# A minibinder against a PssE/Cps14G family glycosyltransferase

The target is a polysaccharide biosynthesis glycosyltransferase of the PssE/Cps14G family, from Pseudomonadota.

Target sequence: MKIFVTVGTTRFDSLVQYIAENEYFRTHECVLQVGSGGPHPDSFQVFDYTNQIDRFYAWADVIITHAGAGSIYRLLDMRKSLVIVPNTDRLDPHQSDIARFMHENGHALAVDSLPELTAFVEKAATMRFHPFEREAFFAVEDILNFIASEVN

The site spans the target's C-terminal helix, a neighboring helical surface and nearby loops. The binder is a helical protein of 90 residues.

Starting binder: MTAFQRLKKILEKLKERLKKKNKDAYYRYLDVFDAVIDALDKKSGPEDREAFLEEAREIVAASGAITEEEKERLYNALASAFRKLAAREQ

Co-folded model of the target and the binder:
């Protein structure tokens, strides 16, 4: 299968190293986006930046991503199969919260432990996810009305 | 209270409202609200007002979690609210 790994704009070296050292990922087509200055394992296609990220999103069968909200919402809008790995190399409690929310509602899989990652990738490849529907338009109206009422 | 402090209080109330009523919106807007609150905390007087509005514009524009339409509408609402609060200070 085709697997795209993205860590966003910050380093997540523990995830990259785990993938590089695990034979499972060598048996698949894996492309890794690492943080700037991060490791570039020899046996994989690796880059730190691209202005063509959507091509990798469309190419992949399963996407392994850090728990960045922007990436998660973008990928769910594209109906991609996601395995979310909260970045434990940095203190960001919001990553664990959004990952748990998506997992509990069946929109994605969330992994708390790297040894479980390959099992979750296999599950994501065959699983039917519950579609994530954003309430973006109605939410913005409620937000705008609240701000206006509090000023007045 | 300054306009900065008043807008901060409004945004904190909004975060709590969204956390209770709409967790999708809460998580999508959380980073933008926290960054705007941080910007408000660093401002104190009338000389900082235009700097805040420019910083808020950049914060909202940089969001990856909300749509371009949401960005435009959110910034316009924040700027309008801030200007009204600032006008009441004088």
């Amino acid at each position: 299968m085709k697997i795209f790994v993205t860590v966003g704009t910050t380093r997540f070296d523990s995830l990259v190293q785990y993938i590089a050292e695990n034979e499972y990922f060598r048996t698949h087509e894996c492309v890794l986006q690492v943080g700037s200055g991060g490791p570039h394992p020899d046996s994989f296609q690796v880059f730190d930046y691209t202005n063509q990220i959507d091509r990798f999103y469309a190419w992949a069968d399963v996407i392994i991503t850090h728990a960045g909200a922007g990436s998660i919402y973008r990928l769910l809008d594209m109906r991609k199969s996601l395995v979310i790995v909260p970045n434990t190399d940095r203190l960001d409690p919001h990553q664990s919260d959004i990952a748990r929310f998506m997992h509990e509602n069946g929109h994605a899989l969330a992994v708390d432990s790297l040894p479980e990652l390959t099992a979750f990738v296999e599950k994501a490849a065959t699983m039917r996810f519950h579609p994530f529907e954003r309430e973006a338009f109605f939410a913005v109206e409620d937000i705008l009305n609240f701000i206006a009422s509090e000023v007045n | 209270m300054t306009a900065f402090q008043r807008l901060k209080k409004i945004l904190e109330k909004l975060k709590e409202r969204l956390k209770k009523k709409n967790k999708d919106a809460y998580y999508r807007y959380l980073d933008v609200f926290d960054a705007v609150i941080d910007a408000l905390d660093k401002k104190s007087g009338p000389e900082d007002r235009e700097a805040f509005l420019e910083e808020a514009r950049e914060i909202v524009a940089a969001s990856g979690a909300i749509t371009e339409e949401e960005k435009e509408r959110l910034y316009n609402a924040l700027a309008s609210a801030f200007r009204k609060l600032a006008a009441r200070e004088q």

All structures and effects on binding described here come from computation, not experiment. Each candidate mutates the best binder so far, the template, and is compared with it. Residues numbered above 90 always belong to the target.

## Along the target's C-terminal helix

The first candidate combines K13H and L14W in binder helix 1. Lys13 lies against Phe146 and forms a salt bridge with Glu150, while Leu14 touches Ile143, Phe146 and Ile147. The pair is computed to be unfavorable, and the template stays. No reliable binding geometry emerges, so a weakened charge pair and crowding by tryptophan are only possible explanations.

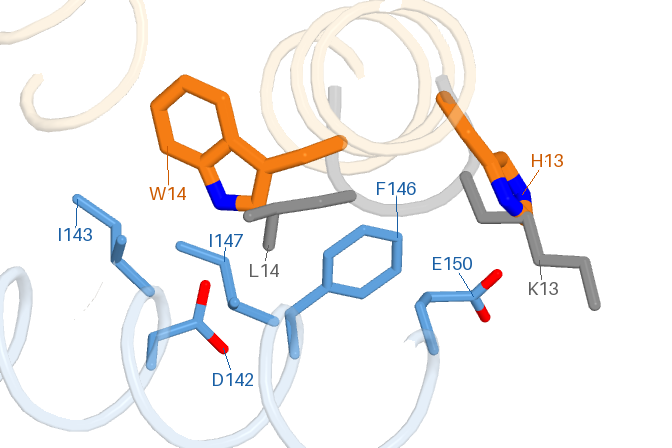
L14W and K13H near target Ile143, Phe146, Ile147 and Glu150, with old side chains gray, new ones orange and target residues blue. In every panel, a dashed line is a polar contact in that particular model; the text goes by what most predictions agree on, which may be fewer bonds.

L14F alters the same leucine, together with R73Y in helix 4, where the binder's Arg73 rests on Val140 and Leu144 and pairs with Glu141. The result is a predicted loss, and neither is kept. Again the complex cannot be modelled with confidence. Either the bulkier ring at 14 or the missing charge at 73 could be responsible.

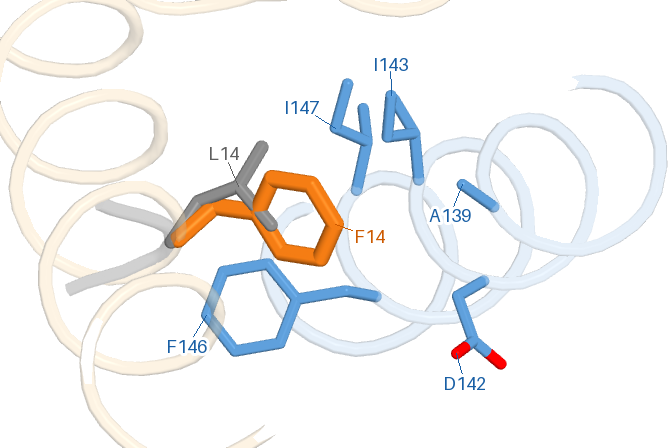
L14F beside target Ile143, Phe146 and Ile147.

Next come L18V and R88E. The binder's Leu18 contacts Ile143, and its Arg88 hydrogen-bonds to the backbone of Val151. The combination is predicted to be tolerated, without displacing the template. Valine still reaches Ile143, while Glu88 only grazes Val151. A new hydrogen bond from binder Lys84 to Asn152 may compensate.

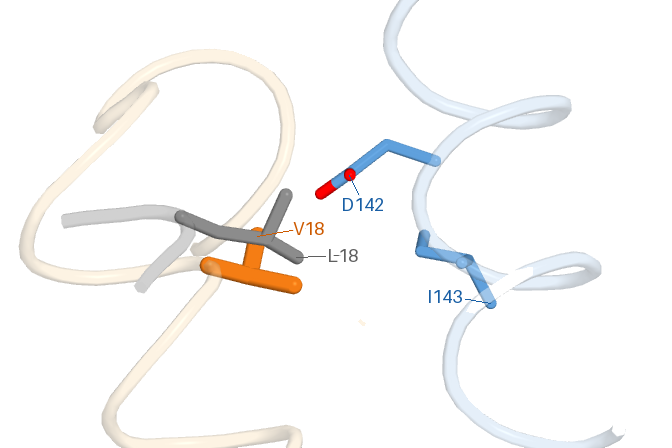
L18V beside target Asp142 and Ile143.

## Helix 2 and the surface around target Tyr73

Y27F changes a helix 2 tyrosine lying on Asp97, Ile98 and Phe101. It comes with E70R in helix 4, where the binder's glutamate touches Ala136 and Val140. This candidate is computed to be favorable and becomes the template. Phe27 keeps the old contacts and adds the target's Tyr73, while Arg70 forms a salt bridge with Glu135. Dropping the hydroxyl may suit this largely nonpolar patch, though the mutations are not tested apart.

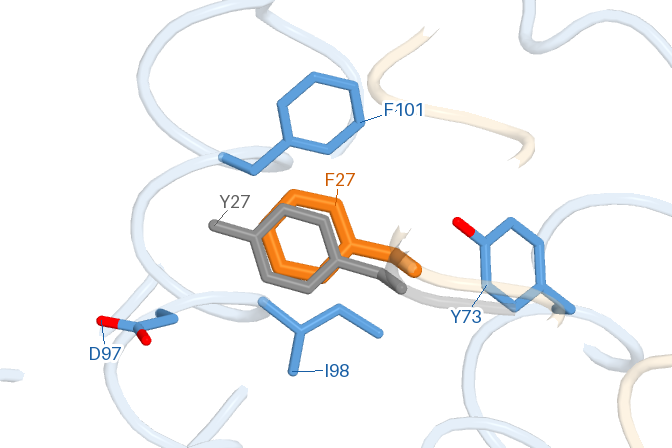
Y27F among target Tyr73, Asp97, Ile98 and Phe101.

R28M is then paired with R70E, which restores the original glutamate. The binder's Arg28 touches the target's Tyr73, Phe132 and Glu135, pairs with its Asp77 and hydrogen-bonds to the Glu133 backbone; Arg70 contacts Glu135 and Val140. A predicted gain follows, and both are carried forward. Met28 lies against target Tyr73, Phe132 and Arg134, and Glu70 stays on Val140. Both arginines' salt bridges are gone, suggesting that a neutral side chain beside these rings is worth more than the charge pairs.

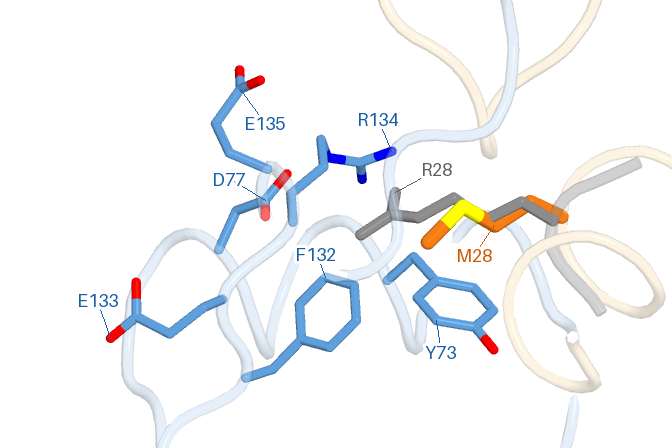
R28M near target Tyr73, Asp77, Phe132 and Arg134.

The following candidate carries Y29E and G64D. The binder's Tyr29 sits against Ile143, and its loop residue Gly64 only brushes the target's Gly70. Together they are predicted to be severely damaging and are discarded. Glu29 contacts Phe137 instead of Ile143, and Asp64 presses on target Gly70. Placing carboxylates against uncharged surface may be costly, as may losing glycine's flexibility.

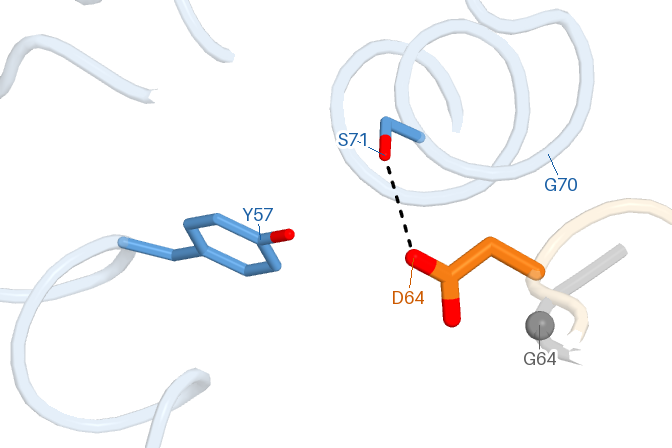
G64D near target Tyr57, Gly70 and Ser71.

D24A and A65E are tried together. The binder's Asp24 hydrogen-bonds to target Tyr73 and touches Phe101 and Phe132, while the backbone of its Ala65 bonds to Arg134. The predicted loss is large, so the template stands. Ala24 bonds to Tyr73 through its backbone but no longer reaches Phe101. Glu65 gives up the Arg134 bond for contacts with target Ala69 and Gly70. Thinner packing or a disturbed loop could each account for the result.

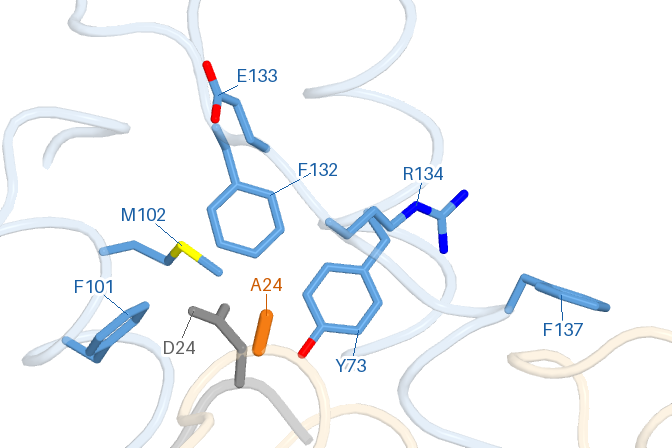
D24A near target Tyr73, Phe101, Phe132 and Phe137.

## Beside Phe146 and Phe132

K13R, on its own, replaces the binder lysine that contacts Phe146 and Glu150. It is predicted to be neutral, and lysine is retained. Arginine reproduces both the packing and the salt bridge, so either long, positive side chain appears to serve.

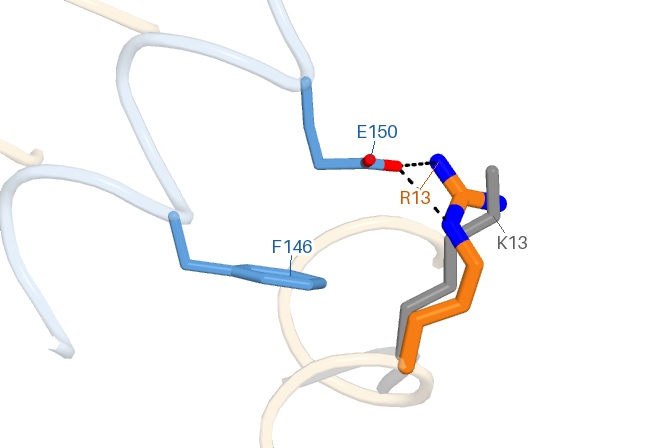
K13R beside target Phe146 and Glu150.

D24F, also alone, replaces the binder aspartate next to target Tyr73, Phe101 and Phe132. It is predicted to be advantageous and enters the template. The ring contacts Phe101, Met102, Asn105, His107, Phe132 and Phe137, while its backbone hydrogen-bonds to Tyr73. Binder Asn22 also gains a bond to the Phe137 backbone. Phenylalanine probably fills an aromatic-lined pocket that aspartate and alanine leave partly empty.

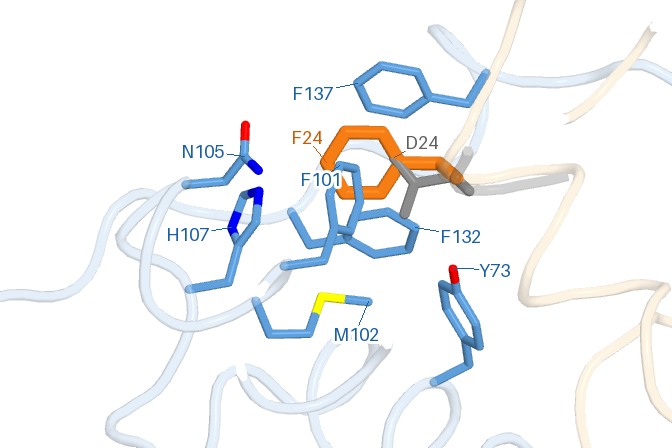
D24F among target Tyr73, Phe101, Met102, Asn105, His107, Phe132 and Phe137.

## From Ile143 to the loop at Arg134

L18F and R73Q change the binder leucine on Ile143 and the binder arginine on Val140, Leu144 and Glu141. This pairing is computed to be strongly unfavorable and is dropped. Gln73 keeps the nonpolar contacts but lacks the salt bridge, and Phe18 extends to Asp142. Binder Phe24 loses Asn105, His107 and its hydrogen bond, hinting that the disturbance spreads across the interface.

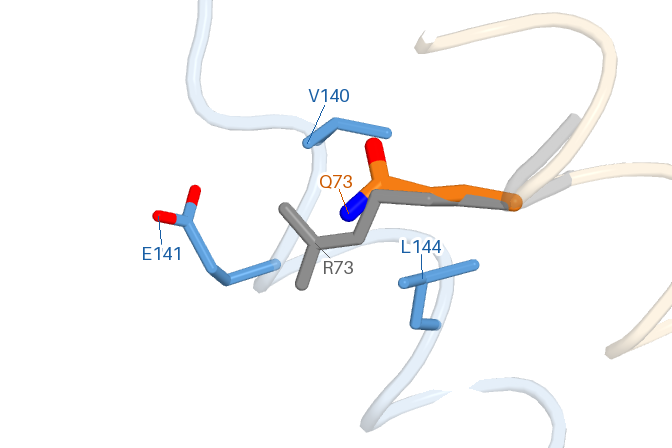
R73Q beside target Val140, Glu141 and Leu144.

M28R returns arginine to the binder position where methionine now touches target Tyr73 and Phe132. This single mutation brings a large predicted loss, and methionine remains. Arg28 keeps Tyr73 but loses Phe132 and sits close to the likewise positive Arg134, while binder Phe24 slips off Phe101. Charge repulsion and poorer packing are the likely causes, which supports a role for Met28 in the earlier gain.

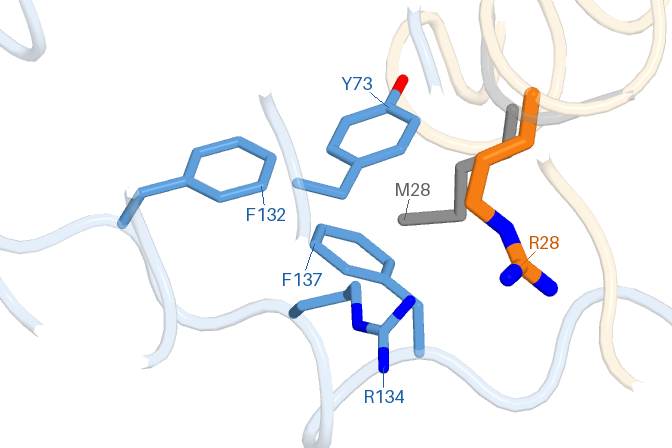
M28R near target Tyr73, Phe132, Arg134 and Phe137.

In the next candidate, T67Q alters a binder loop residue that scarcely meets Arg134, and E70D shortens the binder glutamate lying on Phe138 and Val140. The two are predicted to be highly damaging and are not adopted. Gln67 now rests on Arg134, but Asp70 loses Phe138, and the binder's Arg73 leaves Val140. Aspartate may be too short, although the loop mutation could contribute as well.

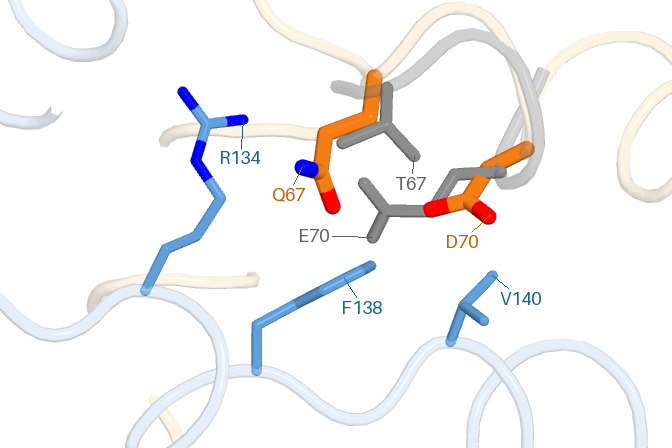
E70D and T67Q near target Arg134, Phe138 and Val140.

## Nonpolar contacts across both surfaces

I10V trims the helix 1 isoleucine that touches Ile147 and Glu150, while F27W enlarges the binder ring on target Tyr73, Asp97, Ile98 and Phe101. A large predicted loss leaves the template unchanged. Val10 falls short of Ile147, Trp27 loses Tyr73, and binder Phe24 parts from Met102 and Asn105. The bigger ring may shift helix 2, but its effect cannot be separated from valine's.

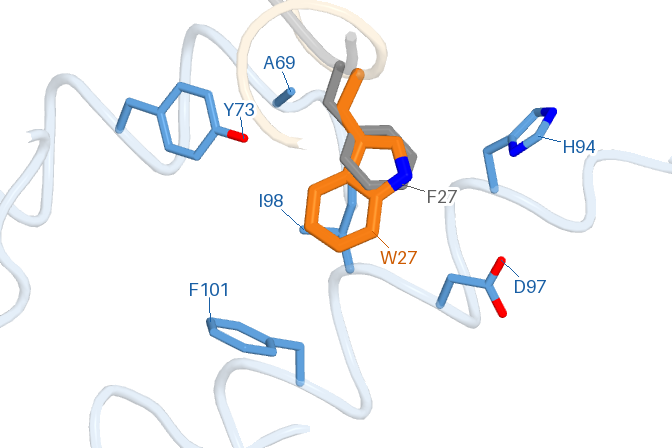
F27W near target Tyr73, His94, Asp97, Ile98 and Phe101.

I10S revisits that isoleucine alongside R73M, which replaces the binder arginine spanning Val140, Glu141 and Leu144. The candidate is computed to be very unfavorable and is set aside. Ser10 touches only Glu150, and Met73 only Val140. Reduced nonpolar contact and the lost salt bridge are both plausible causes.

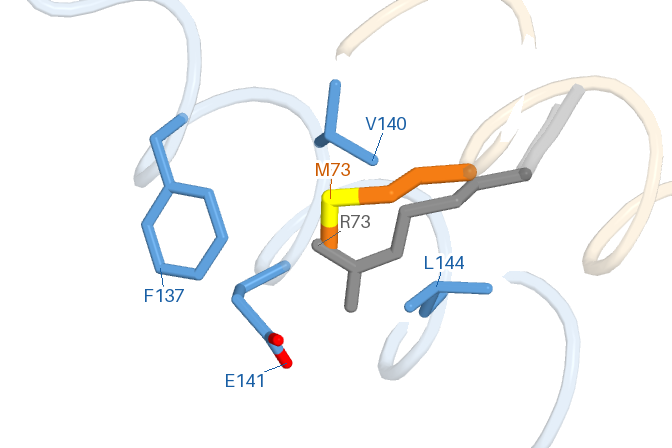
R73M near target Val140, Glu141 and Leu144.

L14I and L30F alter the binder leucine on Ile143, Phe146 and Ile147 and the one on His94. The predicted loss is severe, and neither is kept. Both new side chains retain the same partners, so their own contacts do not explain the result. Elsewhere, binder Phe24 loses Met102 and Asn105, and Asn22 loses its hydrogen bond, which may reflect a shift in the fit.

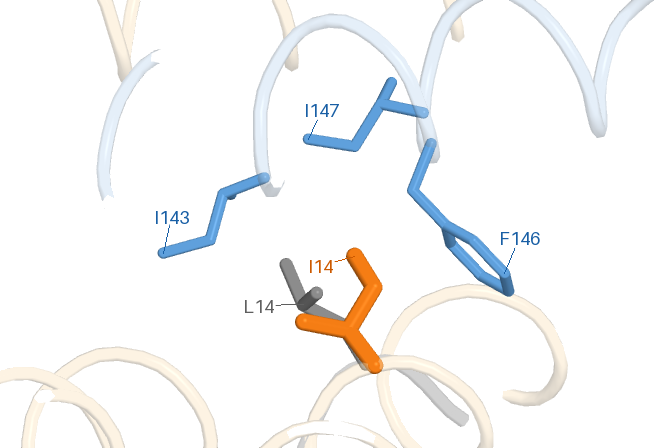
L14I beside target Ile143, Phe146 and Ile147.

## What the target asks of a binder

The best design overall differs from the start by D24F, Y27F and R28M. It is predicted to bind far better, with a confidently modelled interface.

Final binder: MTAFQRLKKILEKLKERLKKKNKFAYFMYLDVFDAVIDALDKKSGPEDREAFLEEAREIVAASGAITEEEKERLYNALASAFRKLAAREQ

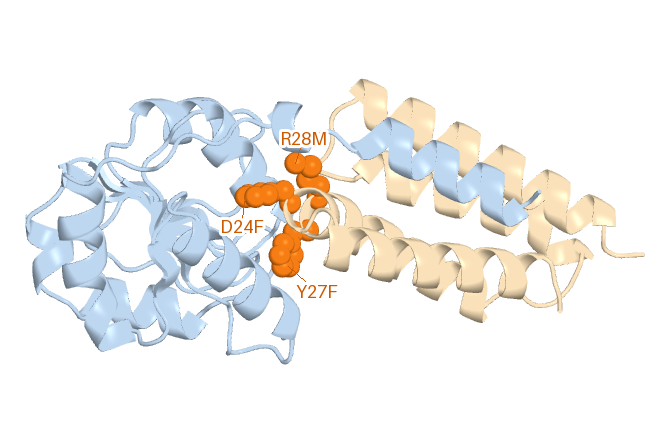
The final complex, with the target pale blue, the binder pale orange and side chains that differ from the start as orange spheres.

The predictions favor a nonpolar face on binder helix 2: phenylalanine at 24 for the pocket around Phe101, Phe132 and Phe137, phenylalanine at 27 over Ile98 and Phe101, and methionine at 28 against target Tyr73 and Phe132. The evidence is most direct at 24 and 28, each tested alone.

Along the target's C-terminal helix, they favor keeping binder Ile10, Leu14 and Tyr29 on the strip formed by Ile143, Phe146 and Ile147. Long charged side chains border it: lysine or arginine at 13 for Glu150, Arg17 for Asp142, Arg73 for Glu141, and Glu70 resting on Phe138 and Val140.

The clearest thing to avoid is arginine at 28, near Arg134. With less certainty, because these mutations come in pairs, the predictions also disfavor smaller residues at 10, replacements for Leu14, tryptophan at 27, uncharged residues at 73, and acidic residues at 29, 64 or 65.